Antibody variants against a DUF2116 family Zn-ribbon protein

The site on this DUF2116 family Zn-ribbon domain-containing protein from Bacteroidota posed a problem of mixed chemistry. Its strands displayed aliphatic and aromatic side chains among lysines, and the adjoining loops carried charges of both signs. An antibody Fv had to cover the nonpolar surface while accommodating polar groups that are costly to take out of water.

Target sequence: MKQCLECNETIVGREDKKFCSDSCRNSYNNRMNKDHTNLMRNINNQLRKNYRILFELNIEEKTKVPKIKLSNKGFNFDLITSIINTQNGKTYFFVYDQGYLPLDEEWLLLVKKKQ

Starting Fv: VH: EVQLVESGGGLVQPGGSLRLSCAASGFTFSSSRMNWVRQAPGKGLEWVGEILYKDAGYTTHYAESVKGRFTISRDDSKNSLYLQMNSLKTEDTAVYYCARISLSPGDAPGEPAEKDPWGQGTTVTVSS VL: DIVMTQTPLSLSVTPGQPASISCKSSQSVIDFDGINWFNWVLQKPGQSPQRLIYEASKRISGVPDRFSGSGSGTDFTLKISRVEAEDVGVYYCMQQYDPITFGQGTKLEIK

Here is the predicted structure of the unmutated complex.
């Protein structure tokens, strides 16, 4: 016995039928469609990728890497979660607790936020 | 070979102005943050200020003792760093060094920790 | 401004003997990144300054292993296990946590 994915009632009809009515299909699709989240999902996926890149490259908790190494792994420099500026021109860019400090145009110091 | 060469030092009266230059070679000057450091006769080292690179907006920072009187600039096409000193005081008498002082000279896996290049210094004397 | 206080300000050492220089910062130089933004610098007579130690304890390339740095936060020490004639000069501590400041310097002389 097949059940409607929305209302759980018994479906009568073709074996590939998933909903008992158009109303149930529309309700299911609206509830499952995180329409405004398509943008957020794409950004969150890129943020997750950025985090993984930083985490994997930061072997020693303080790892100096060429900026192009991040670019080559697909790091998106437009997508971060926070910026910390110090008084002496150090600017840290973080994706959650993994981040980097630009040392010059070619090199980054990968850092991990404590706590 | 990496070199930094300062020039433009000399004798100037209090209230006067002087412009120092630093010619860089042997490294990618345009990618580097650069510093001025001074040393009064018989005294210790004093940081004067810094200028960052293009992607950091050429931001400058100054020691409180010189803020408002000194201006650091750079010309990446000439590999040159400059220090404009205005309203000079007798306490500005010093040898002035340009230097690339790295935030992290090491920490790259498998690479040696690099020495900071410093110039030889140029002498500024502010006297009546 | 972070004040860096060195002791002693002058040190006279017989060749082959150890030397120790202390530096105390007016506030911690460890940032939230866990890095000690602390360095030791040597200025030999008639020469420009040169960094010896970065991140409190790491040697610059070419610096002999008789130089060692230790400490964290506010209290730092430079040790030379066996002083040689070429070690003569003025030693400065230098912080990079905030705008750079130096200690007053410690003059090392051979006795």

All structures and binding outcomes here were predictions, with no affinity measurements behind them. The prefixes H: and L: mark the antibody's heavy and light chains, and unprefixed residues belong to the target. Numbering is sequential along each chain and follows no antibody scheme. Each mutation was made in the parent, the best design up to that point, and compared with it.

Trial 1. L:D33L replaced a CDR-L1 aspartate that hydrogen-bonded to Tyr92 and lay against Tyr92 and Val111. Predicted binding was improved, and the variant became the parent. The leucine gave up the hydrogen bond but still touched both residues, while H:Asp107 gained a contact with Leu109. A nonpolar side chain probably suited this patch because one hydrogen bond had not repaid the cost of partly burying a carboxylate.

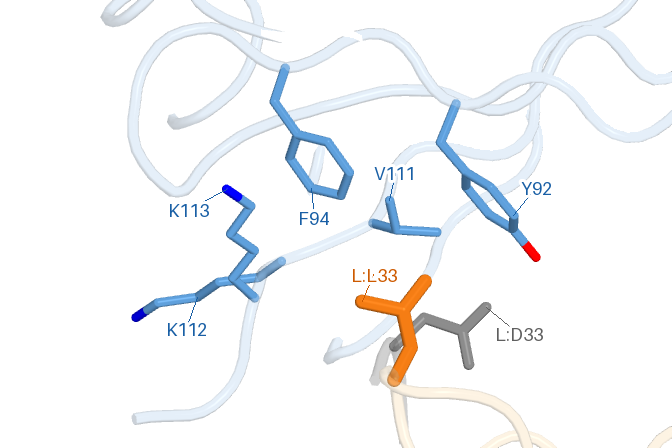
L:D33L is shown with the old side chain in gray, the new one in orange, and target residues Tyr92, Phe94, Val111, Lys112 and Lys113 in blue. These views use one predicted model apiece and draw its polar contacts as dashes; a bond that most other predictions lack is treated as absent in the text.

Trial 2. H:Y53N put asparagine in place of a CDR-H2 tyrosine that rested against Asp104 and Glu105. The mutation was computed to be strongly unfavorable and was dropped. The complex could no longer be modelled reliably, so there were no new contacts to read. The small amide presumably could not replace the broad surface that the ring had laid along the target.

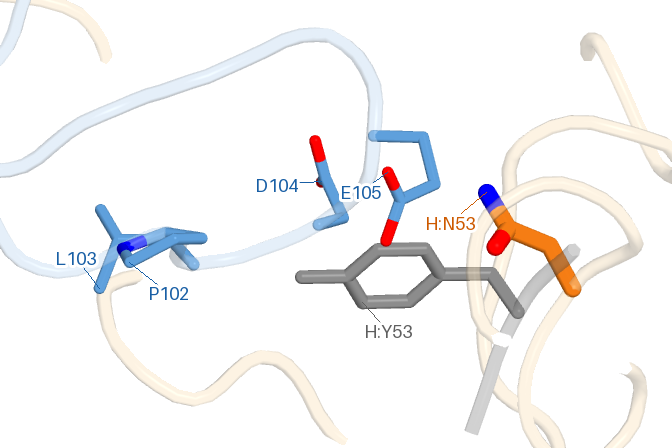
H:Y53N is shown with target residues Pro102, Leu103, Asp104 and Glu105.

Trial 3. H:Y53R exchanged the same tyrosine, beside Asp104 and Glu105, for a long, positively charged side chain. Predicted binding was greatly reduced, and the tyrosine stayed. Here too the antibody had no trustworthy placement on the target. Since neither a small polar residue nor a complementary charge could stand in, the shape of the ring probably mattered more than the acidity of its neighbors.

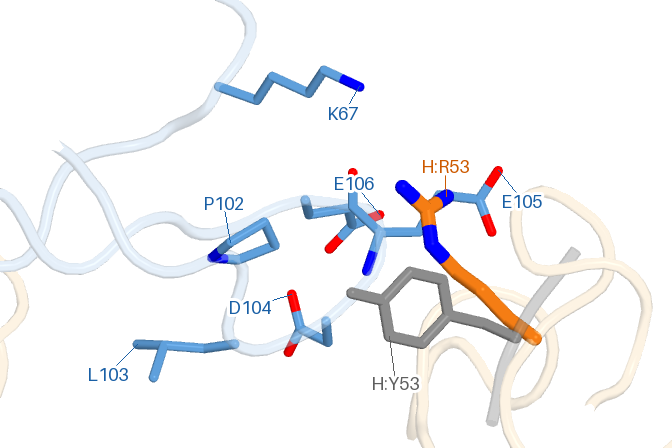
H:Y53R is laid onto the parent's pose, with target residues Lys67 and Pro102 through Glu106.

Trial 4. L:I35W enlarged a CDR-L1 isoleucine that touched Lys62. The change was computed to be unfavorable and was not kept. The tryptophan maintained the Lys62 contact and reached Leu109, but H:Asp107 lost its own contact with that leucine. The indole may have competed with CDR-H3 for the same space.

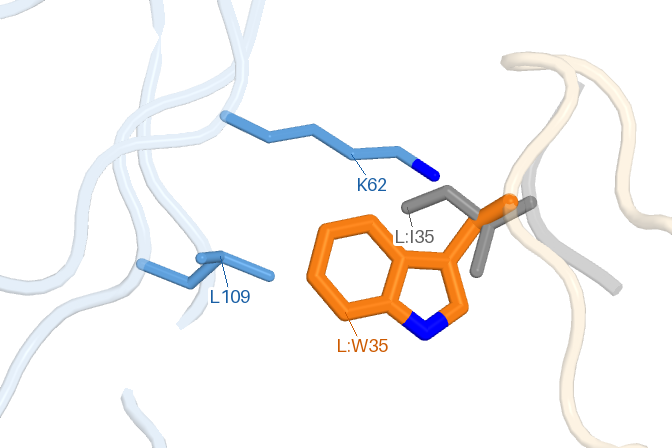
L:I35W is shown with target residues Lys62 and Leu109.

Trial 5. L:D98E added a methylene to a CDR-L3 aspartate that lay against Gln87 and made a backbone hydrogen bond to Asn88. Predicted binding was essentially unchanged, so the parent was retained. The glutamate only grazed those two residues, which suggested that a close fit at this position contributed little.

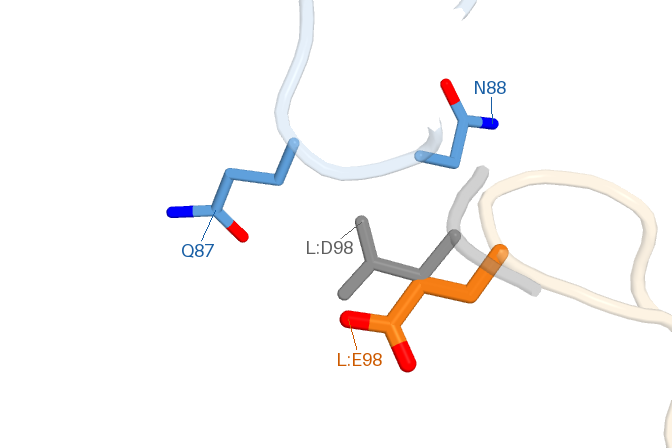
L:D98E is shown with target residues Gln87 and Asn88.

Trial 6. L:D31Y substituted tyrosine for a CDR-L1 aspartate that, in the parent, hydrogen-bonded to Tyr92. This was computed to be highly unfavorable, and the aspartate remained. No dependable model of the complex emerged. Loss of the hydrogen bond, crowding by the ring, or a change in loop shape could each have been responsible.

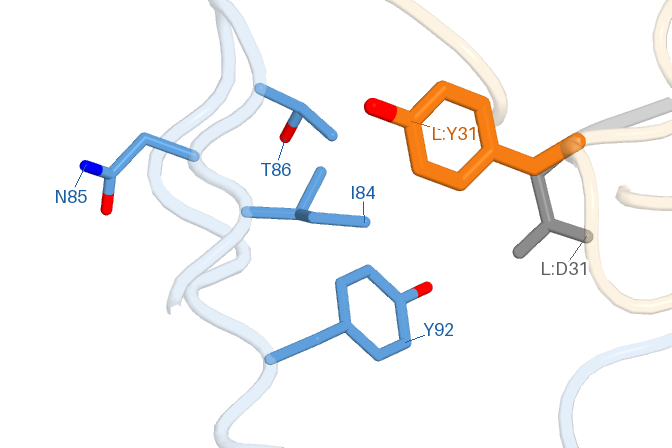
L:D31Y is shown with target residues Ile84, Asn85, Thr86 and Tyr92.

Trial 7. H:D55S changed a CDR-H2 aspartate that sat against Glu105, with the two negative charges close together. The mutation was computed to be favorable and was carried forward alongside L:D33L. The serine hydrogen-bonded to Glu105 through both its backbone and its side chain. The likely explanation was that a small neutral donor removed the repulsion and gave the glutamate a partner.

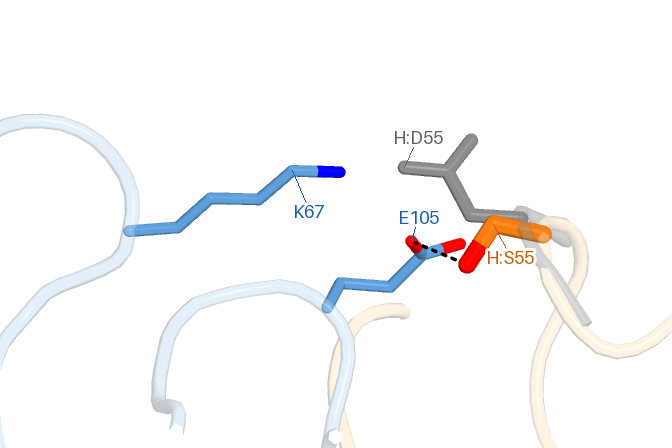
H:D55S is shown with target residues Lys67 and Glu105.

Trial 8. H:S104Y placed a ring at a CDR-H3 serine that touched Leu103 and made a backbone hydrogen bond to Lys64. Predicted binding was improved, and the tyrosine joined the parent. It preserved both interactions and extended to Leu109. Elsewhere, H:Ala108 met Trp107 and L:Leu33 met Phe94, while H:Asp107 left Leu109 and H:Pro109 left Ile59. Fuller coverage of the two target leucines probably helped, although the surrounding adjustments may have shared in the gain.

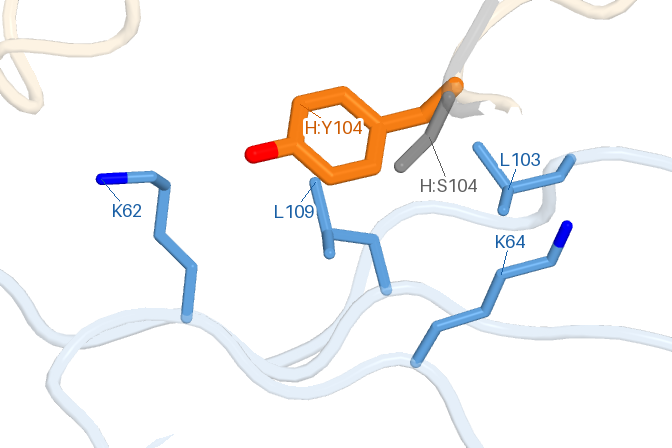
H:S104Y is shown with target residues Lys62, Lys64, Leu103 and Leu109.

Trial 9. H:S32K introduced lysine at a CDR-H1 serine that only brushed Asp104. The change was computed to be roughly neutral and was not adopted. The lysine lay against Asp104 and formed a salt bridge with it, while L:Asp98 lost its backbone hydrogen bond to Asn88. That loss, or the cost of ordering and desolvating a flexible lysine, may have cancelled the benefit of the ion pair.

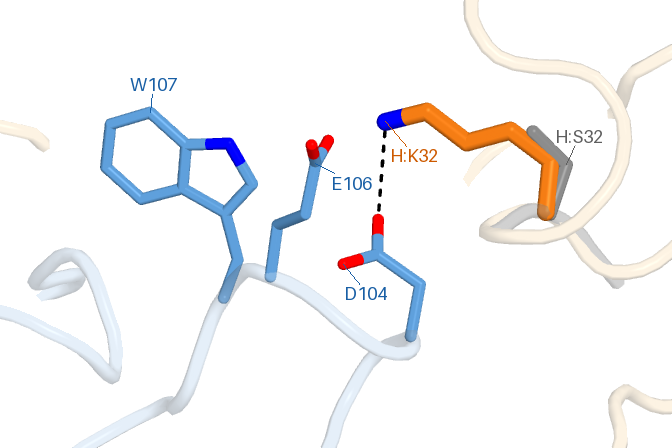
H:S32K is shown with target residues Asp104, Glu106 and Trp107.

Trial 10. H:E111H altered a CDR-H3 glutamate that had no persistent contact with the target. Predicted binding stayed about the same, and the parent stood. The histidine reached Trp107, but this contact was perhaps too peripheral to add much.

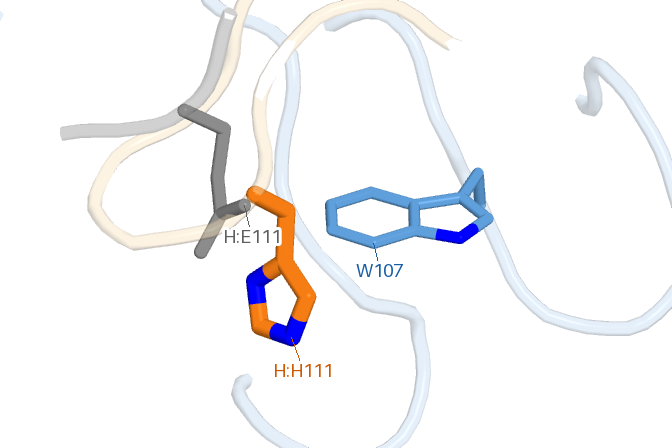
H:E111H is shown with target residue Trp107.

Trial 11. H:S31D replaced a CDR-H1 serine that touched Glu105 and Glu106, sharing a main-chain hydrogen bond with the former and also hydrogen-bonding to the latter. Predicted binding was effectively unchanged, and the serine was kept. The aspartate preserved the Glu105 interactions but traded those with Glu106 for a close approach of like charges. The main-chain bond was probably what counted here, with solvent softening the repulsion.

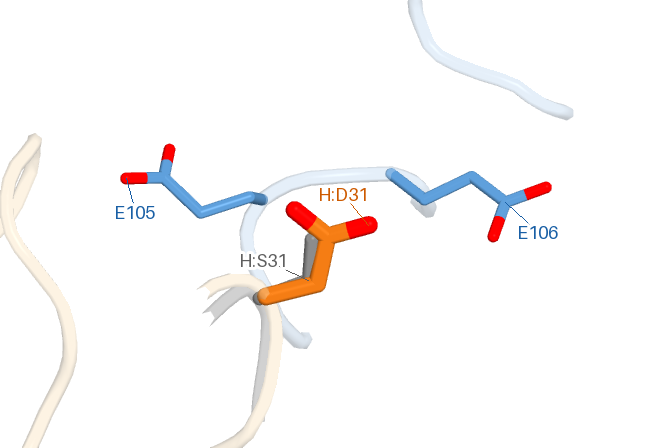
H:S31D is shown with target residues Glu105 and Glu106.

Trial 12. L:P99D swapped a CDR-L3 proline resting on Asn88 for aspartate. The computed effect was about neutral, leaving the parent in place. The aspartate made no lasting target contact, L:Asp98 lost its backbone bond to Asn88, and L:Leu33 parted from Phe94, while L:Glu55 came against Lys62. Either the lost contacts were worth little or the new one offset them.

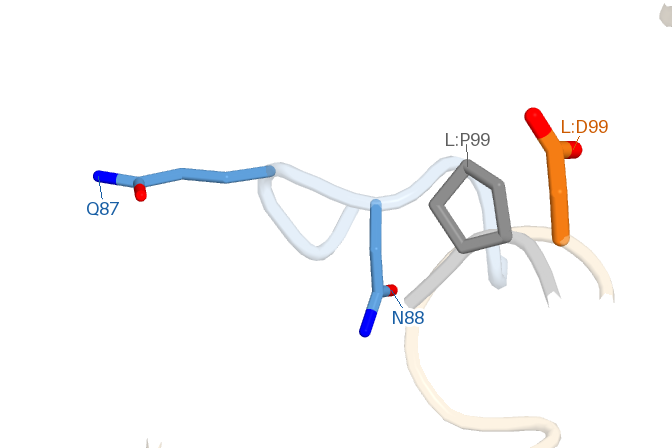
L:P99D is shown with target residues Gln87 and Asn88.

Trial 13. H:S31K put a positive charge at the serine that contacted Glu105 and Glu106. Predicted binding was about unchanged, and the mutation was set aside. The lysine held the main-chain bond and contact with Glu105 but did not engage Glu106, and L:Asp98 exchanged its backbone bond to Asn88 for simple packing. With serine, aspartate and lysine faring alike, this position appeared to work mainly through its backbone.

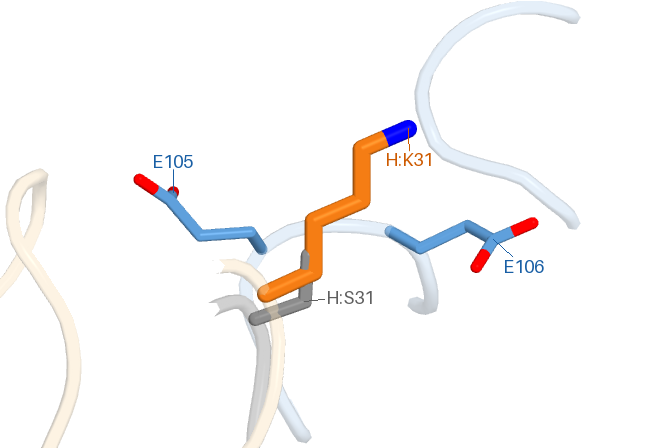
H:S31K is shown with target residues Glu105 and Glu106.

Trial 14. H:Y104P substituted proline for the CDR-H3 tyrosine that covered Leu103 and Leu109 and made a backbone hydrogen bond to Lys64. Predicted binding was reduced, so the tyrosine was retained. The proline kept the bond to Lys64 but touched neither leucine, and the framework residue H:His61 lost contact with Asn88. Because serine, tyrosine and proline all made that bond, the tyrosine's advantage most likely came from side-chain packing.

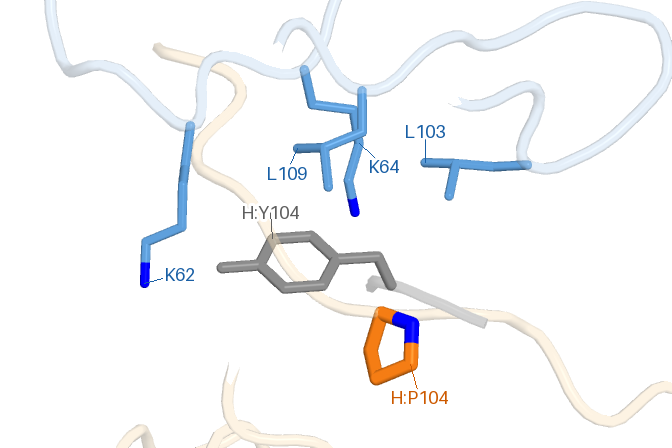
H:Y104P is shown with target residues Lys62, Lys64, Leu103 and Leu109.

The best design overall was L:D33L/H:D55S/H:S104Y. Its predicted binding was greatly improved over that of the starting Fv, and its interface was modelled with confidence.

Final Fv: VH: EVQLVESGGGLVQPGGSLRLSCAASGFTFSSSRMNWVRQAPGKGLEWVGEILYKSAGYTTHYAESVKGRFTISRDDSKNSLYLQMNSLKTEDTAVYYCARISLYPGDAPGEPAEKDPWGQGTTVTVSS VL: DIVMTQTPLSLSVTPGQPASISCKSSQSVIDFLGINWFNWVLQKPGQSPQRLIYEASKRISGVPDRFSGSGSGTDFTLKISRVEAEDVGVYYCMQQYDPITFGQGTKLEIK

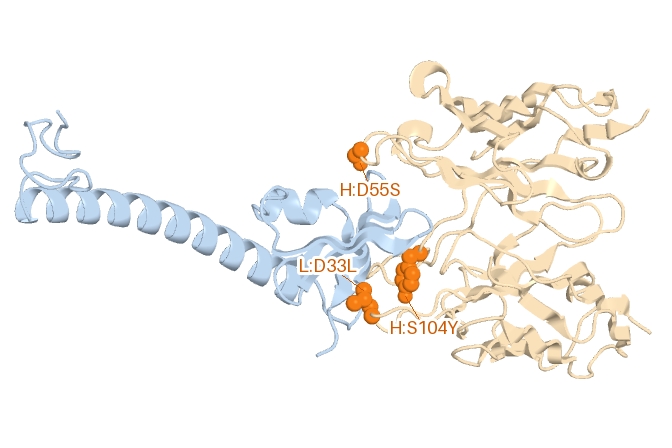
The whole final complex is shown with the target in pale blue, the antibody in pale orange, and the side chains of L:D33L/H:D55S/H:S104Y as orange spheres.

Taken together, the predictions favored a binder that covered the nonpolar faces of the target's strands. That meant leucine at L:33, working beside L:Phe32 on the patch of Tyr92, Phe94 and Val111, and an aromatic ring at H:104 spanning Leu103 and Leu109. Along the acidic stretch, they favored tyrosine at H:53 against Asp104 and Glu105, and a small neutral hydrogen-bond donor at H:55. They also favored keeping L:Asp31 as the partner of Tyr92 and the compact L:Ile35 beside Lys62. Backbone hydrogen bonds to Lys64, Lys90 and Glu105 ran through the modelled interface as well.

The predictions argued against a carboxylate at L:33 or H:55, loss of the ring at H:53 or H:104, and bulky aromatics at L:31 or L:35. The substitutions tried at H:31, H:32, H:111, L:98 and L:99 were tolerated without benefit, even when one added a salt bridge. On this target, well-fitted packing and the removal of poorly placed charges were computed to do more for binding than the addition of new charge pairs.